# Tuning a minibinder against a Greek key crystallin domain

The target is a beta/gamma crystallin 'Greek key' domain-containing protein from Pseudomonadota, and the binder is a 63-residue miniprotein. Every structure and outcome here is a model's prediction, unchecked by experiment.

Target sequence: MKACYTAAALTAALLFFPASAQATCRIFQHRDYGGSGYTLHNFERMKMVRGESLGCTTNGHGGGCESTIYNPSWNDHVSSFRVKNGCTLTLWQHVNQGGARFRSNRSYRYVGDRWNDQASEALCTC

Starting binder: VNLGDLSWRLYRVNKDGSRTLVAPLPPDDEILSSHVYELRKNHPGKYSVRDAKGKQVYYIEIQ

The predicted pose of the binder on its target:
């Protein structure tokens, strides 16, 4: 395992080595990428509630199930996020893809007053 | 958080409800996220991250 956990040897875009440019979404509890952060990889989902088996959740990105991370301490705490290498972060106001949705393929140093401390679920798709 | 270098425990949750220790971890969300990504490659299952008092901090389901 290299570059932390990037599987090595992939040549990024045939001209770039993907080991140094992981496709990720990274959520943060404070503005400006501050505070606690969690890196979500492609098809990783955080539900910001206590862990329960809710089965596999998909949103049309293939036949596989997503990995789901549960932590209620993240609920209503996302203030900024980074997306890398063409990923899209989706945030929902309520778990199980409920309520208003915020999608972005760009990083935000601040999600804005409407969305600050409102997210209960996040999904990274690359 | 730097409260004790390895105060978290990452467990695999077995079908009978028992837990098998996978690794001690520092109490750091980003280090955990790296371990989750690594486990995702070949180790589907249910995982519980617990603090030194045994409280669940994360629950993780890997397909």
């Amino acid at each position: 395992m290299k570059a932390c956990y990037t599987a090595a040897a992939l040549t990024a875009a045939l001209l770039f080595f993907p080991a140094s440019a992981q496709a990720t979404c990274r959520i943060f509890q404070h503005r400006d990428y501050g505070g606690s952060g969690y890196t979500l990889h492609n098809f990783e989902r955080m539900k910001m509630v206590r862990g329960e088996s809710l089965g596999c959740t998909t949103n049309g990105h293939g036949g596989g199930c997503e990995s789901t991370i549960y932590n209620p301490s993240w609920n209503d705490h996302v203030s900024s996020f980074r997306v890398k290498n063409g990923c899209t972060l989706t945030l929902w106001q309520h778990v199980n893809q409920g309520g208003a949705r915020f999608r972005s393929n760009r990083s935000y140093r601040y999600v804005g007053d409407r969305w600050n401390d409102q997210a209960s679920e996040a999904l990274c798709t690359c | 958080v730097n409260l004790g270098d390895l105060s978290w425990r990452l467990y695999r949750v077995n079908k009978d409800g028992s837990r098998t220790l996978v690794a001690p971890l520092p109490p750091d969300d980003e280090i955990l996220s790296s371990h989750v990504y690594e486990l995702r490659k070949n180790h589907p299952g249910k995982y519980s991250v617990r603090d030194a008092k045994g409280k669940q901090v994360y629950y993780i389901e890997i397909q």

The binder sits on the target through two elements. Its helix 1 lies along target residues 37 to 44, with salt bridges from binder Glu30 to target Arg26 and from binder Arg40 to target Glu44. Its strand 4 pairs through backbone hydrogen bonds with target residues 68 to 71. Each variant is compared with the reference, the best design so far, which is initially this one.

## 1. Arg40Phe/Lys41Phe

In helix 1, Arg40 bridges to target Glu44, touches Phe43 and hydrogen-bonds to the Asn42 backbone, while Lys41 has no stable contact. Predicted binding is much weaker, and the model cannot place the binder reliably. Phenylalanine can supply neither of arginine's polar interactions, a likely cause.

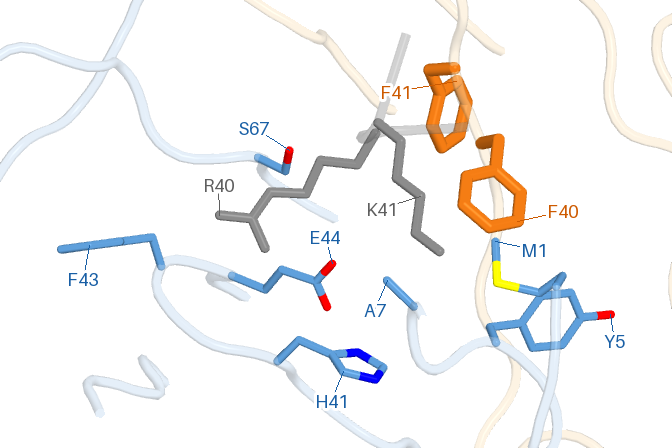
Arg40Phe/Lys41Phe overlaid on the reference pose near target His41, Phe43 and Glu44, with old side chains gray, new ones orange and target residues blue. Dashes in these pictures mark polar contacts in a single prediction; some don't hold up in repeat predictions, and the text doesn't count them.

## 2. Lys41Glu/Tyr58Trp

Lys41 is again replaced, together with strand 4's Tyr58, which rests against target Tyr38 and Ile69 and hydrogen-bonds to Asn71 and Trp74. The pair is computed to be unfavorable. Trp58 reaches target Met46 but forms neither hydrogen bond, and Glu41 makes no lasting contact. Extra bulk may be poor compensation for the tyrosine hydroxyl.

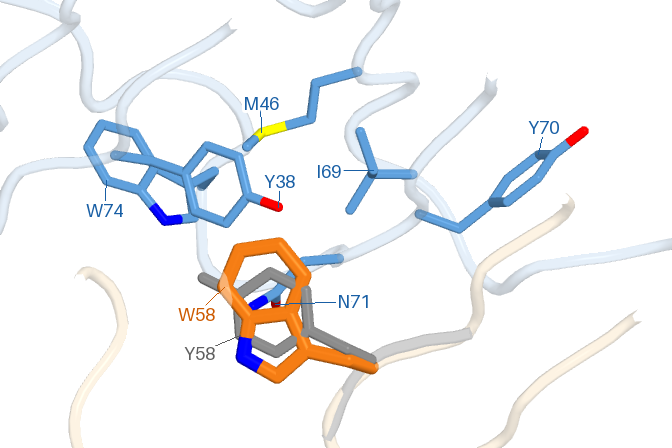
Tyr58Trp among target Tyr38, Met46, Ile69, Asn71 and Trp74.

## 3. Arg40Trp/Glu61Asp

Arg40, the partner of target Glu44, changes alongside Glu61, whose backbone pairs with target Thr68. Predicted binding drops sharply, and no dependable pose emerges. Aspartate could in principle keep a backbone bond, so the missing arginine is the likelier explanation.

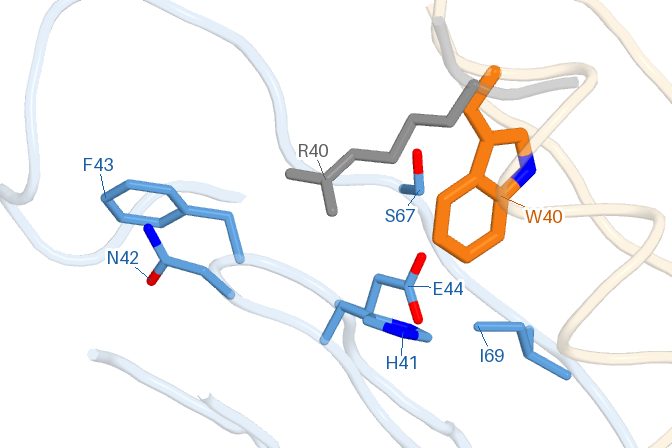
Arg40Trp overlaid on the reference pose near target Asn42, Phe43 and Glu44.

## 4. Asp29Glu/Arg40Ala

Asp29, in helix 1, only grazes target Ser36, Gly37, Tyr38 and Trp74, whereas Arg40 holds its salt bridge. These changes are computed to be strongly unfavorable, leaving the pose uncertain. A small residue at 40 fares as poorly as the aromatics, which points to lost polar bonds more than crowding, though Glu29 may contribute.

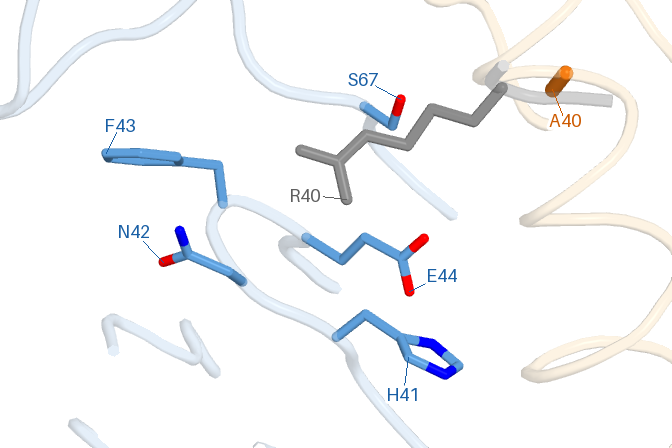
Arg40Ala overlaid on the reference pose near target Asn42, Phe43 and Glu44.

## 5. His35Ser/Tyr37Ser

Of these helix residues, His35 has no regular target partner and Tyr37 leans on target His41. Predicted binding is weaker. Ser37 still touches that histidine, and binder Arg40 gains a hydrogen bond to target Ser67. Serine may cover too little surface, or two serines may destabilize the helix.

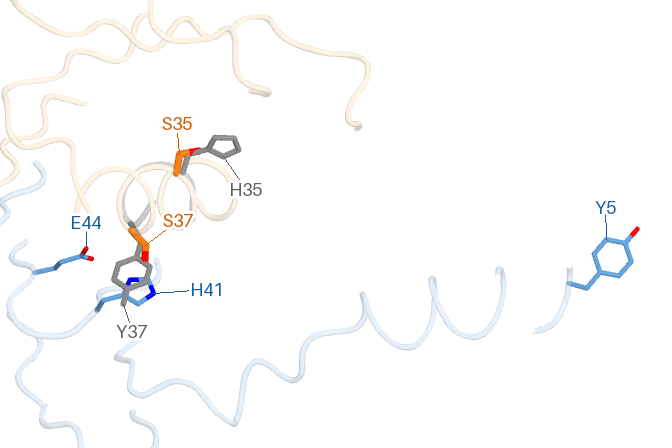
His35Ser/Tyr37Ser with target Tyr5, His41 and Glu44.

## 6. Glu30Lys/Val57Glu

Glu30 bridges to target Arg26 and hydrogen-bonds to Thr39 and the Tyr38 backbone; Val57, on strand 4, bonds through its backbone to target Asn71. The variant is computed to be highly unfavorable and has no trustworthy placement. Lysine would put a positive charge beside the target's arginine, probably replacing attraction with repulsion.

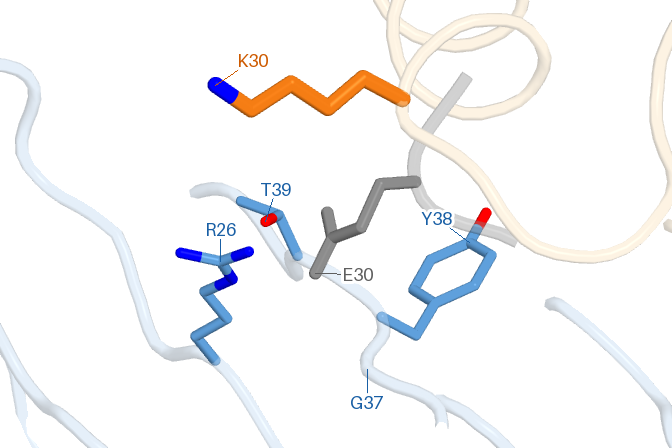
Glu30Lys overlaid on the reference pose near target Arg26, Tyr38 and Thr39.

## 7. Glu38Arg/Arg40Tyr

Binder Glu38 touches target Met1, and Arg40 engages target Asn42, Phe43 and Glu44. Predicted binding is far weaker, with no clear docking position. An arginine two positions earlier does not appear to stand in for Arg40, plausibly because it points elsewhere from the helix.

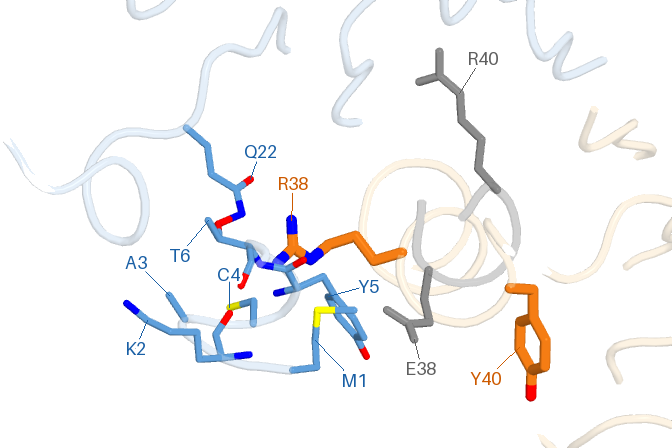
Glu38Arg/Arg40Tyr overlaid on the reference pose, with target Met1 to Thr6 and Gln22.

## 8. Leu32Tyr/Ser33Met

Leu32 brushes target Tyr38, while Ser33 sits against both Tyr38 and Thr39. The computed effect is strongly unfavorable, and the pose becomes unreliable. Both side chains grow where the helix runs close to the target, so crowding is a reasonable guess.

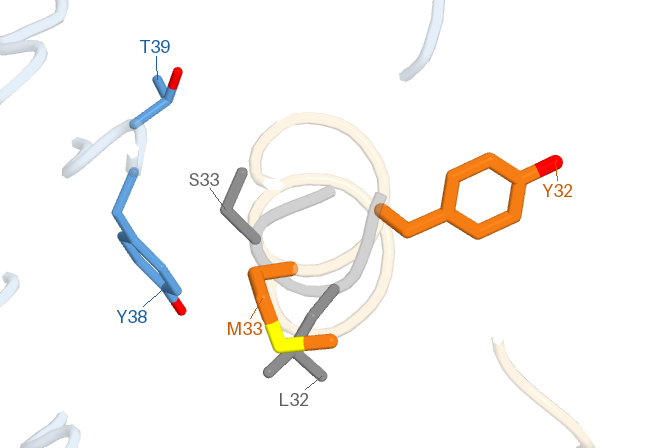
Leu32Tyr/Ser33Met overlaid on the reference pose beside target Tyr38 and Thr39.

## 9. Asp29Thr/Glu30Leu

Asp29 makes only glancing contacts, next to Glu30 with its bonds to target Arg26, Tyr38 and Thr39. Predicted binding weakens greatly, and the model settles on no firm arrangement. Leucine offers neither charge nor side-chain hydrogen bonding, suggesting that this site needs the carboxylate.

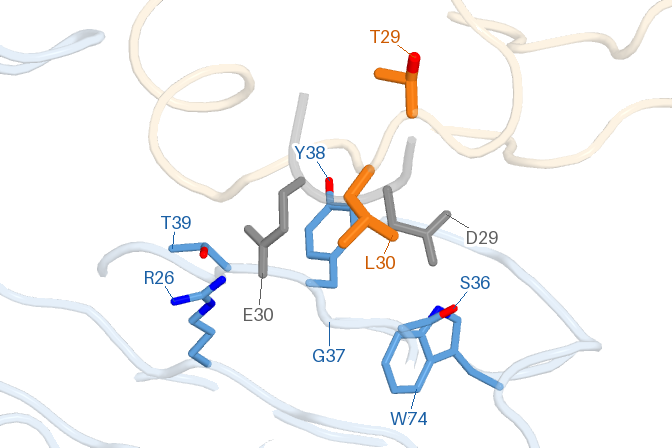
Asp29Thr/Glu30Leu overlaid on the reference pose near target Arg26, Gly37, Tyr38 and Thr39.

## 10. Asp29Asn/Tyr37Trp

Asp29 skims the target around Gly37, and binder Tyr37 lies against target His41. This combination is computed to be favorable and becomes the reference.

Asn29 hydrogen-bonds to the target's Gly37 backbone and rests on Tyr38, while Trp37 keeps the His41 contact. Binder Ser33 gains a bond to the target's Thr39 backbone, although Glu30 lets go of Gly37 and Tyr38. An amide can donate a hydrogen bond where a carboxylate cannot, which may help, but the larger ring at 37 could share the credit.

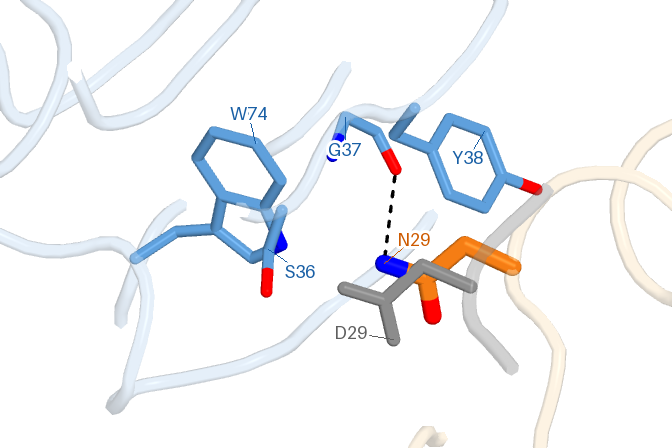
Asp29Asn beside target Ser36, Gly37, Tyr38 and Trp74.

## 11. Asn29Lys/Glu61Ala

Asn29 now bonds to target Gly37, and Glu61 pairs with target Thr68. Predicted binding falls steeply, and the binder's position is uncertain. Lysine may be too long to reproduce asparagine's bond, though the lost glutamate side chain could matter too.

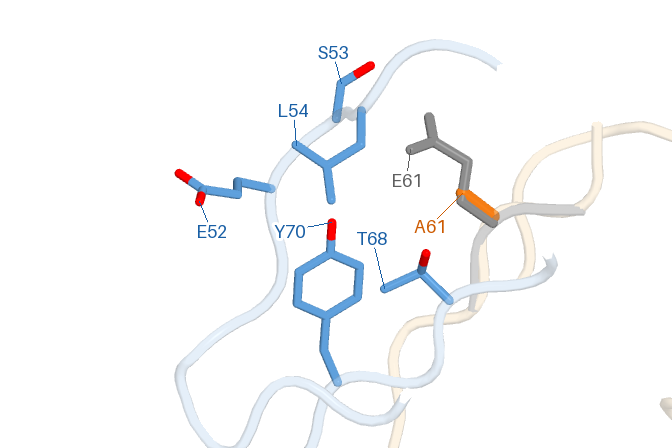
Glu61Ala overlaid on the reference pose near target Glu52, Thr68 and Tyr70.

## 12. Asn29Glu/Gln63Arg

Asn29 meets target Gly37 and Tyr38, while the binder's last residue, Gln63, touches target Cys65. The result is computed to be very unfavorable. Glu29 and Arg63 retain the Tyr38 and Cys65 contacts, but the Gly37 hydrogen bond disappears, as does binder Glu30's bond to the target's Thr39 backbone. This fits a preference for a short, neutral amide at 29, without clearing Arg63.

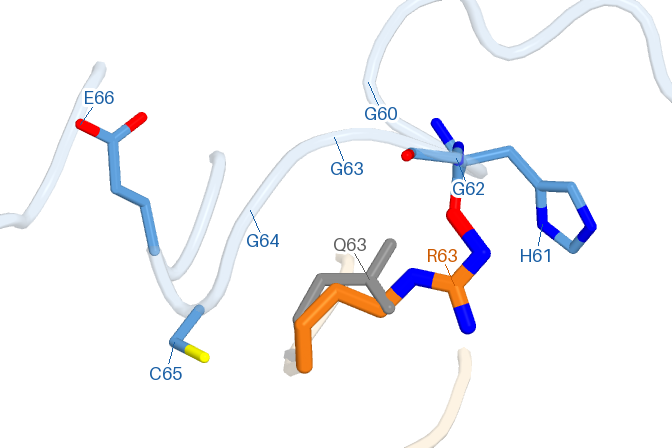
Gln63Arg near target Gly64, Cys65 and Glu66, with the old binder overlaid on the new pose.

## 13. Ile60Asn/Gln63Asn

Ile60, in strand 4, nestles against target Ile69, and Gln63 against target Cys65. Predicted binding is much weaker, with no convincing pose. Asparagine at 60 removes a hydrophobic contact and suits strands less well than isoleucine, which may loosen the pairing.

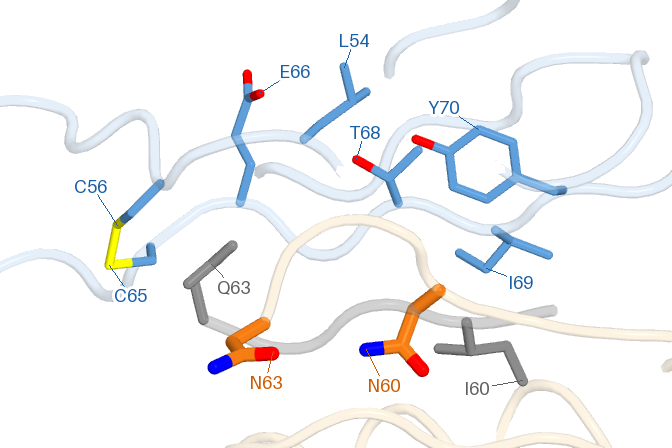
Ile60Asn/Gln63Asn overlaid on the reference pose near target Cys65, Thr68 and Ile69.

## 14. Glu30Tyr/Tyr58Gln

Glu30 binds target Arg26 and Thr39; Tyr58 lies among target Tyr38, Ile69, Asn71 and Trp74. Replacing both is computed to be severely unfavorable, and the model finds no secure placement. The helix loses a salt bridge and the strand an aromatic ring, and either loss might suffice.

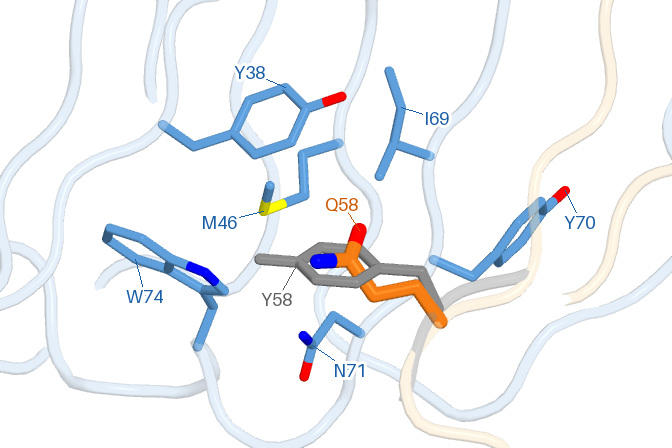
Tyr58Gln overlaid on the reference pose among target Tyr38, Ile69, Asn71 and Trp74.

## 15. Leu32Phe/Gln63Lys

Leu32 only just reaches target Tyr38, and Gln63 contacts target Cys65. Predicted binding is far weaker. Yet Phe32 rests against Tyr38 and Lys63 still meets Cys65, so the contacts do not explain the decline.

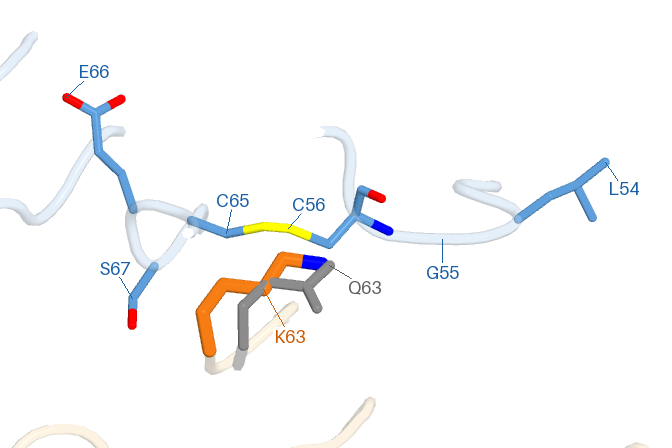
Gln63Lys near target Cys56, Cys65, Glu66 and Ser67.

## 16. Leu25Phe/Trp37Arg

Leu25, on strand 2, has no persistent target contact, and Trp37 lies against target His41. Predicted binding is much stronger, making this the new reference.

Phe25 likewise stays off the target, and Arg37 keeps the His41 contact. Elsewhere, binder Leu32 settles against target Tyr38, and the Gln63 backbone hydrogen-bonds to target Ser67. Arginine's charge might suit the nearby target Glu44, though it forms no salt bridge, or Phe25 might steady the binder's fold. Neither change is tested alone.

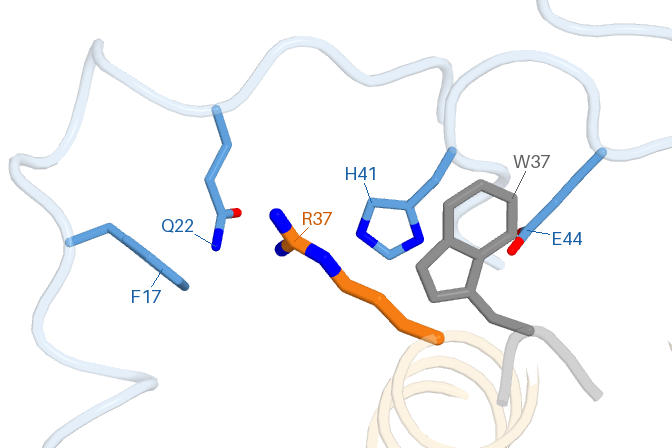
Trp37Arg with target Phe17, Gln22, His41 and Glu44.

## 17. Val36Asn/Arg37Met

In the helix, Val36 lightly touches target Tyr38, Glu44 and Ile69, and Arg37 meets target His41. The changes are computed to be strongly unfavorable, and the pose is in doubt. A polar residue at 36 may disturb packing between helix and target, and losing the charge at 37 may add to the cost.

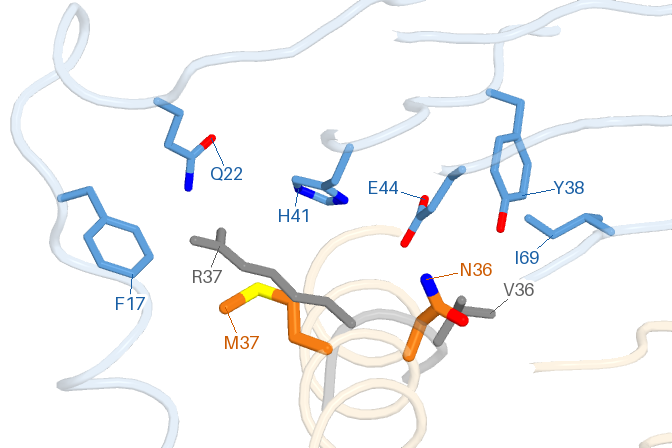
Val36Asn/Arg37Met overlaid on the reference pose near target Tyr38, His41, Glu44 and Ile69.

## 18. Ala23Tyr/Ile62His

Ala23, on strand 2, makes no consistent target contact, while Ile62, on strand 4, grazes target Ser67. Predicted binding declines sharply. Tyr23 gains no partner, and His62 hydrogen-bonds to Ser67. Binder Val36 now touches target Ile69, but Arg40 shifts toward target Phe43, giving up Ser67 and its Glu44 salt bridge. That loss probably outweighs the gains, and it occurs with the arginine itself unchanged.

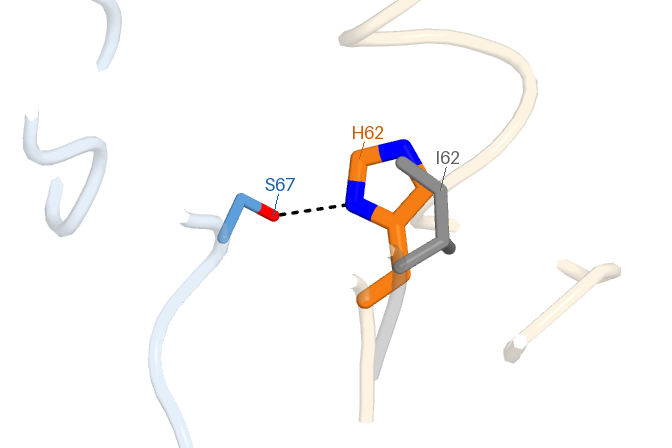
Ile62His beside target Ser67.

## 19. Val57His/Tyr59Ala

Val57 bonds through its backbone to target Asn71; Tyr59 pairs with target Tyr70 and also touches Gly51 and Glu52. Predicted binding is essentially unchanged, and the reference stays. Both backbone interactions survive, although Ala59 no longer reaches target Glu52 and binder Glu61 loses contact with target Tyr70. The main chain seems to do most of the work here.

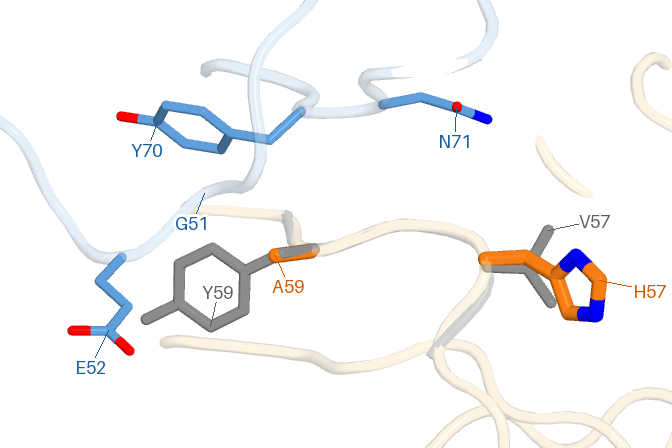
Val57His/Tyr59Ala with target Gly51, Glu52, Tyr70 and Asn71.

## The final design

Variant 16 is the best overall, carrying Leu25Phe/Asp29Asn/Tyr37Arg relative to the start. Its predicted binding is much stronger than the starting design's, and its interface is modelled with confidence.

Final binder: VNLGDLSWRLYRVNKDGSRTLVAPFPPDNEILSSHVRELRKNHPGKYSVRDAKGKQVYYIEIQ

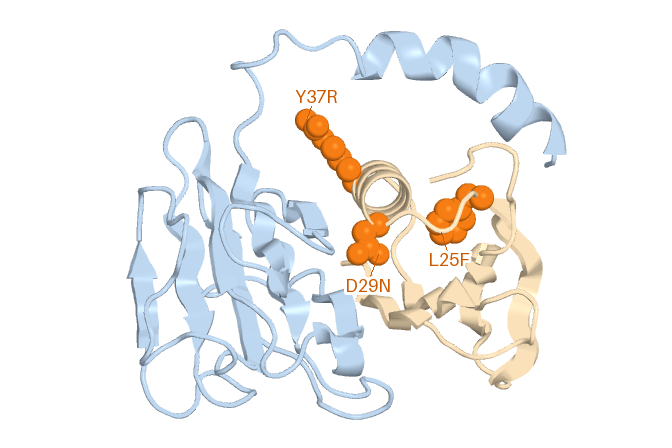
The final complex, with the target pale blue, the binder pale orange and side chains that differ from the start as orange spheres.

## What this target wants

Because the changes came in pairs, preferences at single positions are inferences. On the binder's helix, the predictions favor Glu30 facing target Arg26 and Thr39, and Arg40 facing target Glu44 and the Asn42 backbone. They also favor a neutral amide at 29 for the target's Gly37 backbone, modest side chains such as Leu32, Ser33 and Val36 along target Tyr38, and arginine at 37 beside target His41, accompanied by Phe25.

On strand 4, they favor intact backbone pairing with target residues 67 to 71, tyrosine at 58 for both its ring and its hydroxyl, hydrophobic Ile60 against target Ile69, and keeping Gln63. Positions 57 and 59 appear more tolerant.

The predictions argue against breaking either salt bridge, even indirectly, adding bulk at 32 and 33, placing a long charged residue at 29, or making 36 or 60 polar.